A nanobody against a plant UBC core domain protein

A phenylalanine on a surface loop, flanked by a proline and a methionine, is the most distinctive residue of this site on a UBC core domain-containing protein from Magnoliopsida. The site also includes an asparagine in the same loop and the nearby N-terminal helix, which mixes aliphatic and charged side chains. All structures and binding effects described here are computed, not measured.

Target sequence: MAGRIARLRLAEERRLWRMDHPHGFVAKPETAPDGSVNLMVWHCFIPGKPASDWEGGYYPMTIHFSENYPFMPPKCKFPQGFFHPNVYPSGKVCLQSLFNQGHGWSPTITVKEILIAIPYLLDWPSPNYKAQTDSYNMYIQDNAEYRRRVRQQAEQYPAFF

Starting nanobody (VHH) sequence: EVQLLESGGGEVQPGGSLRLSCAASGFTLSDNGMSWYRQAPGKQREWVSYINNNGSANYAESVKGRFTISRDNAKNTLYLQMSSLRAEDTAVYYCAKLDESKIYRIFTDESFVWGQGTLVTVKP

The two are predicted to dock like this:
Amino acid sequence: MAGRIARLRLAEERRLWRMDHPHGFVAKPETAPDGSVNLMVWHCFIPGKPASDWEGGYYPMTIHFSENYPFMPPKCKFPQGFFHPNVYPSGKVCLQSLFNQGHGWSPTITVKEILIAIPYLLDWPSPNYKAQTDSYNMYIQDNAEYRRRVRQQAEQYPAFF
Amino acid sequence: EVQLLESGGGEVQPGGSLRLSCAASGFTLSDNGMSWYRQAPGKQREWVSYINNNGSANYAESVKGRFTISRDNAKNTLYLQMSSLRAEDTAVYYCAKLDESKIYRIFTDESFVWGQGTLVTVKP
């Protein structure tokens, strides 16, 4: 019974994503070795925004949903130590930074909308949410070094062809 | 037939309190997640609060700390206790149940069975 609404919603979101999604993005629910699907965890790849220092990078991210989804926002995680001012040292995205100019979380916000917003967040960190001290201070105080570190990180996450 | 009937709305001064009720019939409220929504004049309907069948609750940021969702399973009734009311809380308040036969619409207005609403007016 717990998580029934979440699973119904995520099954429909998966169906719609498979029918139509932006070029370069990957989002798939976790599959166990026995072939069973866990809709509560998605494995994603996020392309760096064109014409930004993030371009050329292909960034892995997982999404973890609670049983109260979509009435509770999901948790988005990059690899531990991911360099960005709005990403905690654990890799967790400060999700509030995605909605800085909006009304906060709403149950109508979809996984597709979150994924599409991530490349823009990467390119334009929110100054209101200091999730990671070193990258945040560098972004504000030493932008040339910040950009160098972003380009260096992009080289660590190349596309898989 | 699923029916939801809201009550308890009225006029209040800023800082005041109201308790809204939603009497449910045609289904067992404790077997379902339930929501409150509101719609201010000229605005889109917005989510306010949710309670799942285990009693776990979530709130929109604008009402967190001021509103409490609860239910009485014996009376098959959902409640919204509102306190520290502000002018921006003026709206028609609706309770809502997900219509699982319409889940394919990604939680739009058509995805829910709605009550008729109850008006809350917070005087400026």
């Amino acid at each position: 019974m717990a998580g029934r609404i979440a699973r119904l919603r995520l099954a429909e979101e998966r169906r719609l994503w498979r029918m139509d999604h932006p070029h370069g993005f990957v989002a798939k629910p976790e599959t166990a070795p026995d072939g069973s699907v866990n809709l509560m965890v998605w494995h994603c790849f996020i392309p760096g925004k064109p014409a930004s220092d993030w371009e050329g990078g292909y960034y892995p991210m997982t999404i973890h949903f609670s049983e109260n989804y979509p009435f509770m926002p999901p948790k988005c995680k990059f690899p531990q130590g991911f360099f960005h001012p709005n990403v905690y040292p654990s890799g967790k995205v400060c999700l509030q930074s995605l909605f800085n100019q909006g009304h906060g979380w709403s149950p109508t916000i979809t996984v597709k909308e979150i994924l599409i917003a991530i490349p823009y967040l990467l390119d334009w960190p929110s100054p209101n949410y200091k999730a990671q001290t070193d990258s945040y201070n560098m972004y504000i105080q030493d932008n040339a070094e910040y950009r160098r570190r972003v380009r260096q990180q992009a080289e660590q996450y190349p596309a898989f062809f | 037939e699923v029916q939801l009937l809201e009550s308890g709305g009225g006029e209040v001064q800023p800082g005041g309190s109201l308790r809204l009720s939603c009497a449910a019939s045609g289904f067992t409220l404790s077997d379902n997640g339930m929501s409150w929504y509101r719609q201010a004049p000229g605005k889109q309907r917005e989510w306010v609060s949710y309670i799942n069948n285990n009693g776990s609750a979530n709130y929109a940021e604008s009402v967190k700390g001021r509103f409490t969702i609860s239910r009485d399973n014996a009376k098959n009734t959902l409640y919204l206790q509102m306190s520290s009311l502000r002018a921006e809380d003026t709206a028609v308040y609706y309770c809502a149940k997900l219509d699982e036969s319409k889940i394919y619409r990604i939680f739009t207005d058509e995805s829910f069975v709605w009550g008729q609403g109850t008006l809350v007016t917070v005087k400026p």

Residues are numbered sequentially along each chain, not by an antibody scheme. In the starting binder, Asn52, Ser56 and Asn58 of CDR2 hydrogen bond to target Asn68, while Trp47, Tyr50, Phe107 and Phe112 gather around target Phe71. CDR3 also lies against the target helix. Each candidate carries one or two binder mutations and is compared with its parent, the best design up to that point.

The first candidate carries Asn53→Ser in CDR2, and predicted binding is about the same. The asparagine only grazes target Met1, whereas the serine rests against it and hydrogen bonds to the backbone of target Ala2. These added contacts bring no clear benefit, and the parent keeps Asn53.

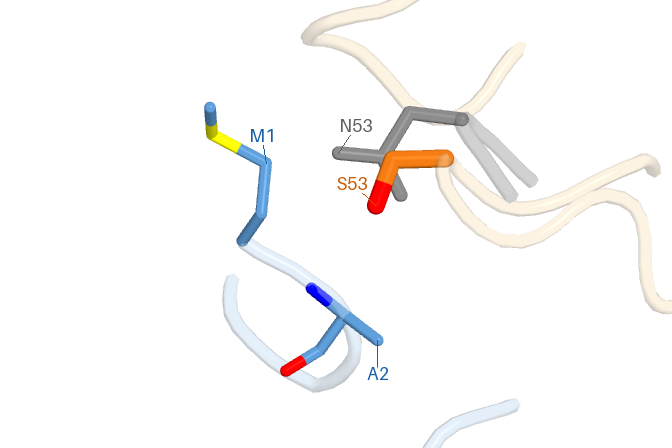
Asn53→Ser beside target Met1 and Ala2, with the old side chain in gray, the new one in orange and target residues in blue. The close-ups each come from a single predicted structure, whose polar contacts are dashed; only those that persist from model to model count as bonds in the text.

Tyr50→Phe in CDR2 together with Phe107→Leu in CDR3 is expected to hurt. In the parent, both rings contact target Ile5 and Phe71, with Tyr50 also reaching target Asn68 and Phe107 reaching target Arg9 and Pro70. The candidate cannot be placed reliably on the target. Either the missing hydroxyl or the missing ring could be responsible, and neither mutation is kept.

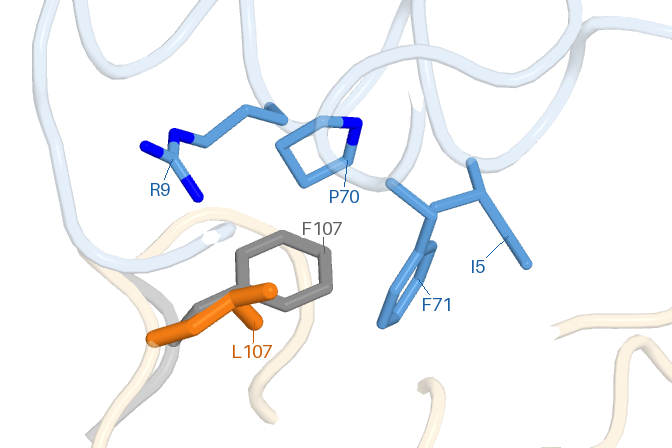
Phe107→Leu with target Ile5, Arg9, Pro70 and Phe71.

With Ser35→Met in CDR1, predicted binding is stronger. The short serine scarcely reaches target Phe71, but methionine lies against the ring. A longer, flexible nonpolar side chain probably covers this aromatic surface better, even though binder Phe107 loses its own contact with Phe71 in this model. Met35 is carried forward.

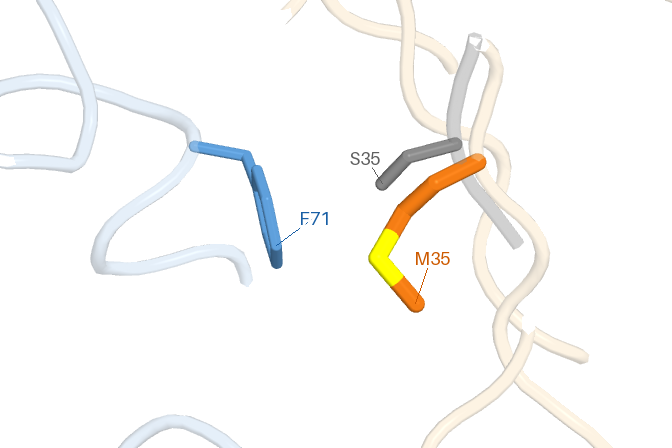
Ser35→Met next to target Phe71.

Asn52→Thr in CDR2 has a strongly negative predicted effect. The parent's asparagine hydrogen bonds to target Asn68. Threonine is shorter and branches near the backbone, so it may be unable to make that bond, although there is no dependable model of the complex to confirm this. Asn52 stays.

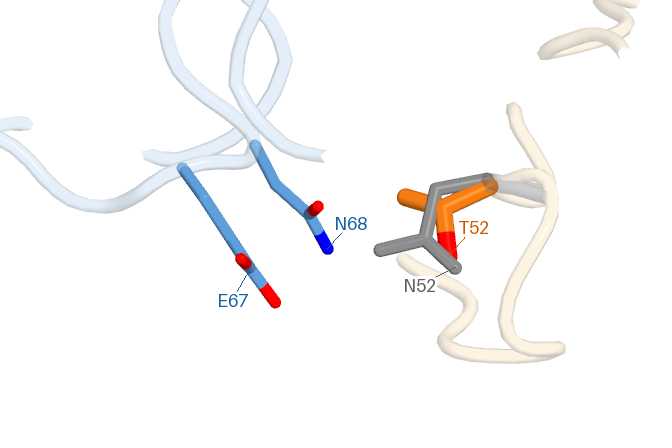
Asn52→Thr, laid onto the parent's pose, with target Glu67 and Asn68.

The next candidate combines Ile103→Val and Phe107→Tyr in CDR3, and predicted binding is much weaker. In this parent, Ile103 contacts target Leu8 and Phe107 contacts target Arg9. The candidate's binding position is uncertain. Valine may fall short of the helix, or the tyrosine hydroxyl may be hard to accommodate, but the two effects cannot be separated. Both mutations are dropped.

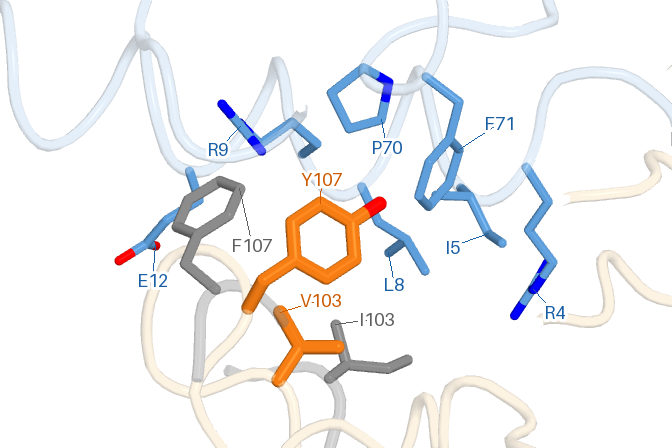
Ile103→Val and Phe107→Tyr with target Arg4, Ile5, Leu8, Arg9, Glu12, Pro70 and Phe71.

Asn53→Thr is expected to help. Where asparagine only brushes target Met1 and Ala2, threonine hydrogen bonds to the Ala2 backbone. Serine makes such a bond in the earlier parent without a gain, so the bond alone is not a sufficient explanation. Threonine's extra methyl group may hold the hydroxyl in a more favorable orientation. The parent now carries Met35 and Thr53.

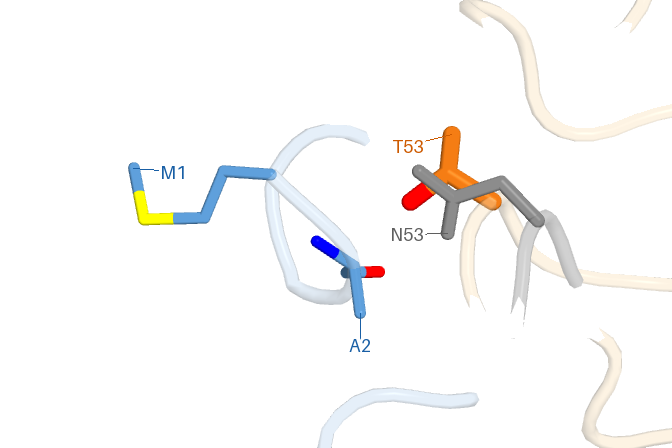
Asn53→Thr beside target Met1 and Ala2.

Predicted binding becomes much weaker with Asn52→Gln. The parent's asparagine both touches target Asn68 and hydrogen bonds to it. Glutamine keeps the amide but adds a methylene, which suggests that reach matters here as well as chemistry. Its contacts cannot be modelled with confidence, and the parent is unchanged.

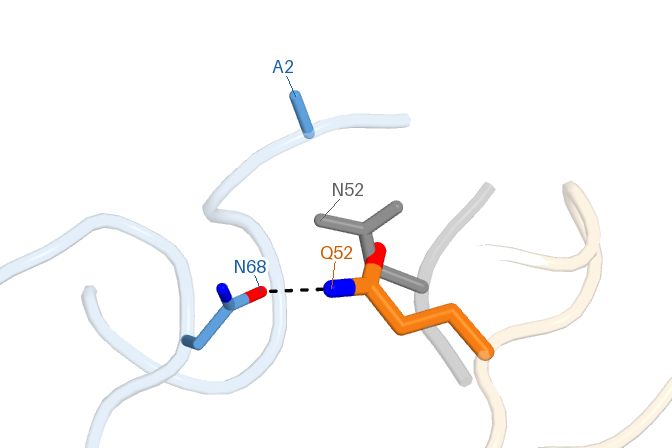
Asn52→Gln with target Ala2 and Asn68.

For Asn52→Asp, the predicted effect is strongly negative, and no reliable bound arrangement emerges. Aspartate is nearly the same size as the asparagine that meets target Asn68, but it is charged and its side chain cannot donate a hydrogen bond. The position plausibly needs a donor, or tolerates negative charge poorly near target Glu67. The asparagine is retained.

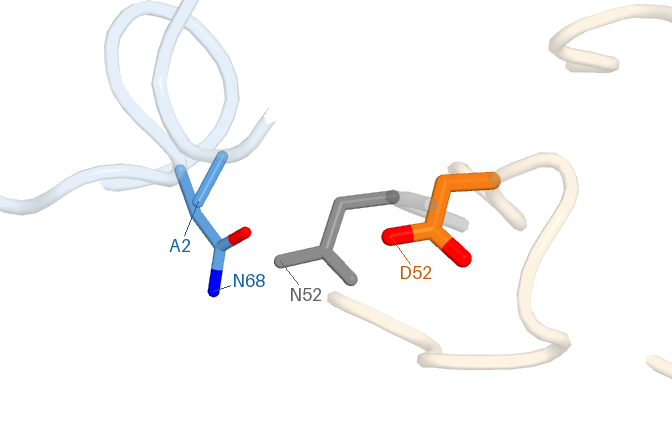
Asn52→Asp with target Ala2 and Asn68.

Ile103→Met leaves predicted binding essentially unchanged. Isoleucine makes only marginal contact with target Leu8 in this parent, and methionine sits more fully against it. The closer contact may be offset by the cost of ordering a more flexible side chain. Ile103 remains in place.

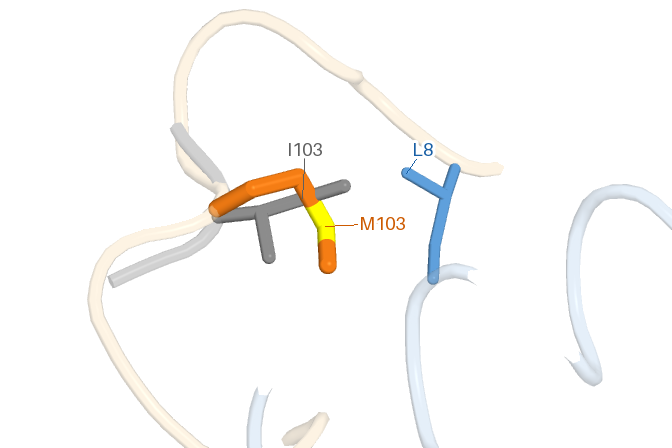
Ile103→Met next to target Leu8.

Pairing Ala57→Ser in CDR2 with Ile106→Leu in CDR3 gives stronger predicted binding. Position 57 stays at the fringe of target Asn68 with either side chain. Ile106 only skims target Arg9, Glu12 and Thr110, whereas leucine settles against target Leu16, a good nonpolar match. Elsewhere, binder Asn52 gains hydrogen bonds to the backbones of target Ala2 and Glu67, and binder Asn54 meets Ala2. Binder Asn58 and Glu100 lose packing against target Phe71 and Arg4, respectively. Neither mutation is tested alone, so the gain belongs to the pair, and both enter the parent.

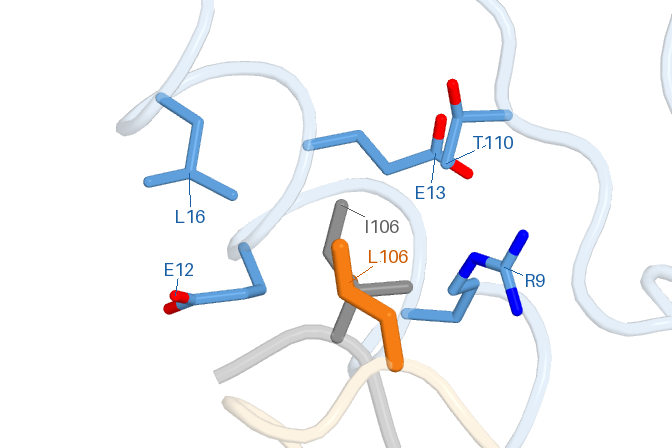
Ile106→Leu with target Arg9, Glu12, Glu13, Leu16 and Thr110.

Ser56→Tyr in CDR2 is expected to hurt considerably. The serine's hydrogen bond to target Asn68 gives way to a ring lying against target Asn68 and Met72. Binder Tyr50 loses contact with target Ile5 and Asn68, and binder Asn52 loses its bond to the target Ala2 backbone. New contacts appear, including binder Tyr104 against target Glu12, but the bulky ring seems to disturb more than it adds. Ser56 is kept.

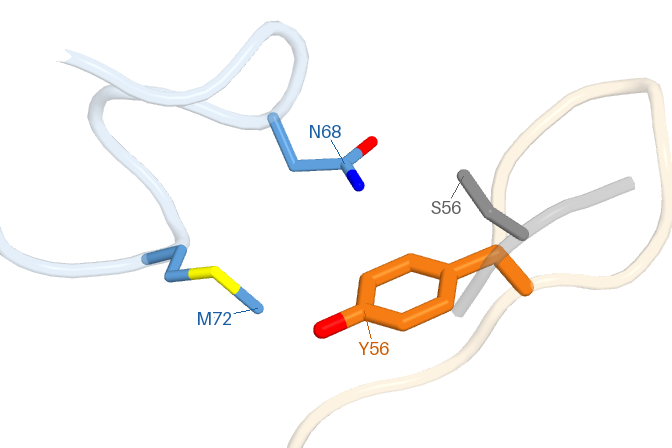
Ser56→Tyr with target Asn68 and Met72.

With Phe107→Leu as a single mutation, predicted binding is much weaker. Phenylalanine spans target Ile5 and Arg9 on the helix and Pro70 and Phe71 on the loop, while leucine retains only Pro70. Binder Leu106 picks up target Arg9, but binder Asn58 lets go of target Asn68, as does binder Glu100 of target Leu8. The broad ring probably bridges helix and loop in a way leucine cannot. The parent keeps Phe107.

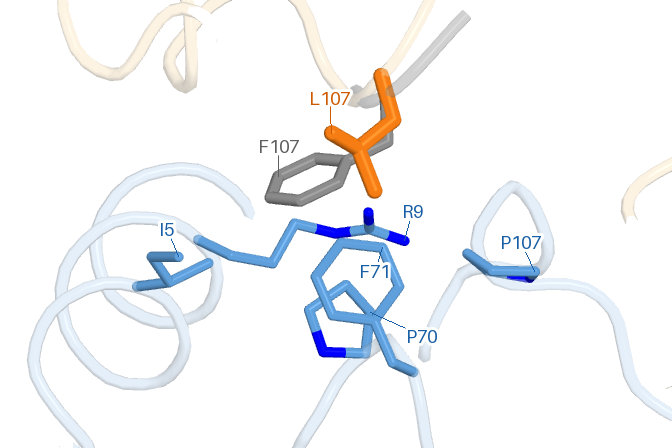
Phe107→Leu with target Ile5, Arg9, Pro70, Phe71 and Pro107.

Met35→Ser combined with Asn58→Phe has a negative predicted effect. Returning to serine largely gives up position 35's contact with target Phe71. Phenylalanine at 58 still touches target Asn68 and Met72 but cannot make the asparagine's hydrogen bond to Asn68. Binder Tyr50 and Asn52 also lose contacts, while binder Tyr104 and Leu106 gain target Glu12. The earlier result at position 35 suggests that losing methionine contributes, leaving the share of Phe58 unknown. Neither mutation is adopted.

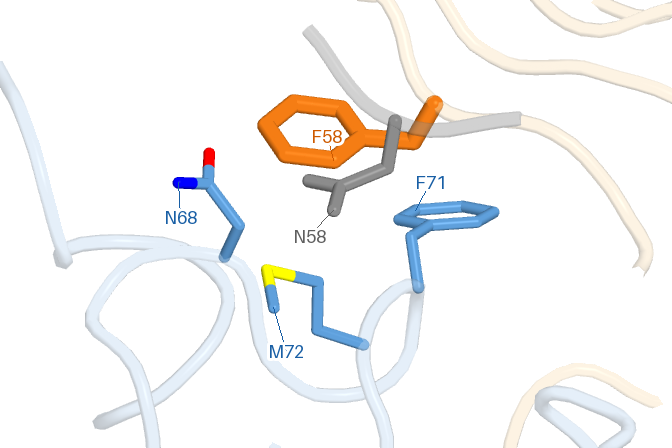
Asn58→Phe with target Asn68, Phe71 and Met72.

Asn52→Phe makes predicted binding much weaker. In this parent the asparagine nestles against target Ala2 and hydrogen bonds to target Asn68 and to the backbones of Ala2 and Glu67. A phenyl ring can make none of these bonds and is probably too large for the space, though the candidate yields no trustworthy complex to inspect. The parent stands.

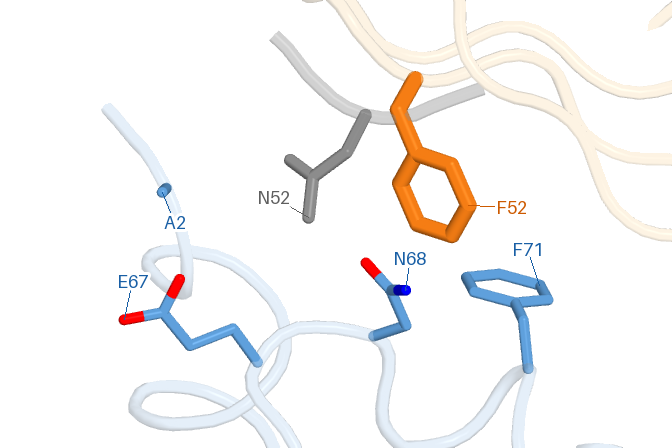
Asn52→Phe with target Ala2, Glu67, Asn68 and Phe71.

Together, Thr53→Val in CDR2 and Leu98→Met in CDR3 are expected to hurt substantially. Valine resembles threonine in shape and touches target Ala2, but it has no hydroxyl for the backbone hydrogen bond. Leu98 lies against target Ile5, whereas methionine finds no consistent partner. Binder Asn58 also leaves target Asn68 and bonds to the backbone of target Phe71. Any of these changes could contribute, and the pair is set aside.

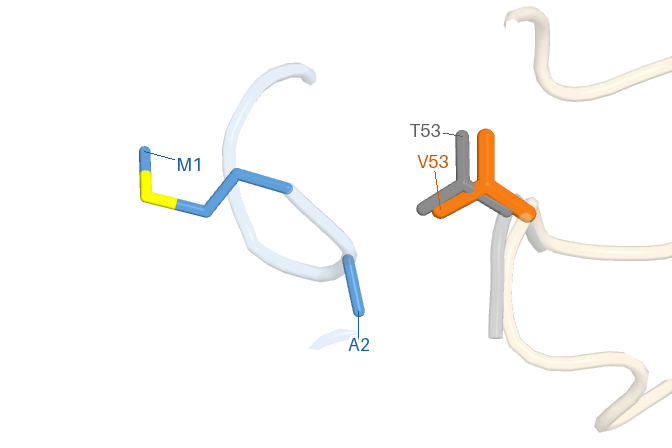
Thr53→Val beside target Met1 and Ala2.

The predicted effect of Asn54→Lys in CDR2 is roughly neutral. Both side chains rest against target Ala2. Binder Asn52 loses its bonds to the backbones of target Ala2 and Glu67, while binder Asn58 shifts its packing from target Asn68 to Phe71 and bonds to the Phe71 backbone. These gains and losses may cancel, and Asn54 stays.

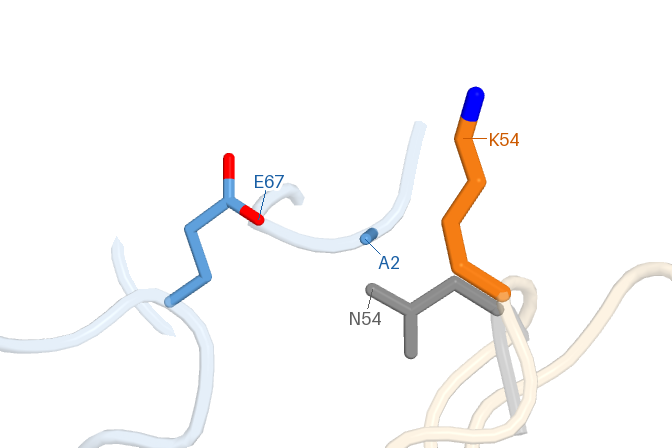
Asn54→Lys with target Ala2 and Glu67.

The best design overall carries Ser35→Met, Asn53→Thr, Ala57→Ser and Ile106→Leu. Its predicted binding is much stronger than that of the starting nanobody, and its interface is modelled with confidence.

Final sequence: EVQLLESGGGEVQPGGSLRLSCAASGFTLSDNGMMWYRQAPGKQREWVSYINTNGSSNYAESVKGRFTISRDNAKNTLYLQMSSLRAEDTAVYYCAKLDESKIYRLFTDESFVWGQGTLVTVKP

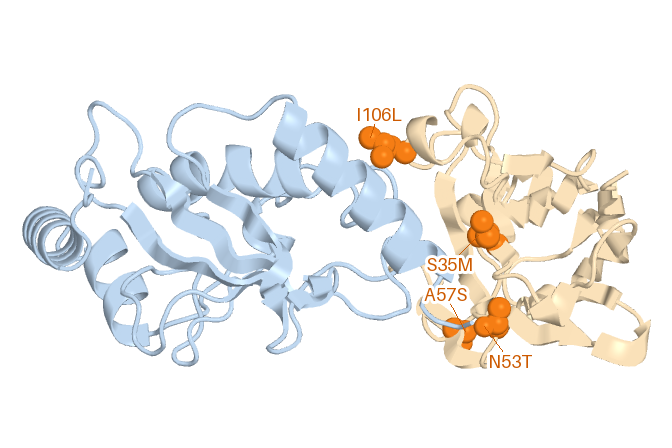
The whole final complex, with the target in pale blue, the binder in pale orange and the side chains that differ from the start as orange spheres.

The predictions favor a binder that meets target Asn68 and the nearby backbone with compact polar side chains. Binder Asn52 is the clearest case, since threonine, glutamine, aspartate and phenylalanine are all expected to hurt greatly. Binder Ser56 and Asn58 complete the hydrogen bonding around Asn68, and threonine is the favored residue at position 53, facing the backbone of target Ala2.

Around target Phe71 and Ile5, the predictions favor nonpolar and aromatic cover. Methionine is preferred to serine at binder position 35, and phenylalanine to leucine at 107, where the ring links the target's helix and loop. Binder Trp47, Tyr50 and Leu98 line the same patch, although none is tested alone. Along the helix, binder Glu100 forms a salt bridge with target Arg4, and binder Leu106, favored jointly with Ser57, reaches target Leu16. Methionine at binder position 103 and lysine at 54 appear tolerated.

The changes to avoid, on these predictions, are replacing binder Asn52, putting a bulky ring at 56, and shrinking the side chains at 35 or 107. Removing the hydrogen-bonding groups at 50, 53 or 58, or adding one at 107, also looks risky, but that evidence comes only from paired mutations.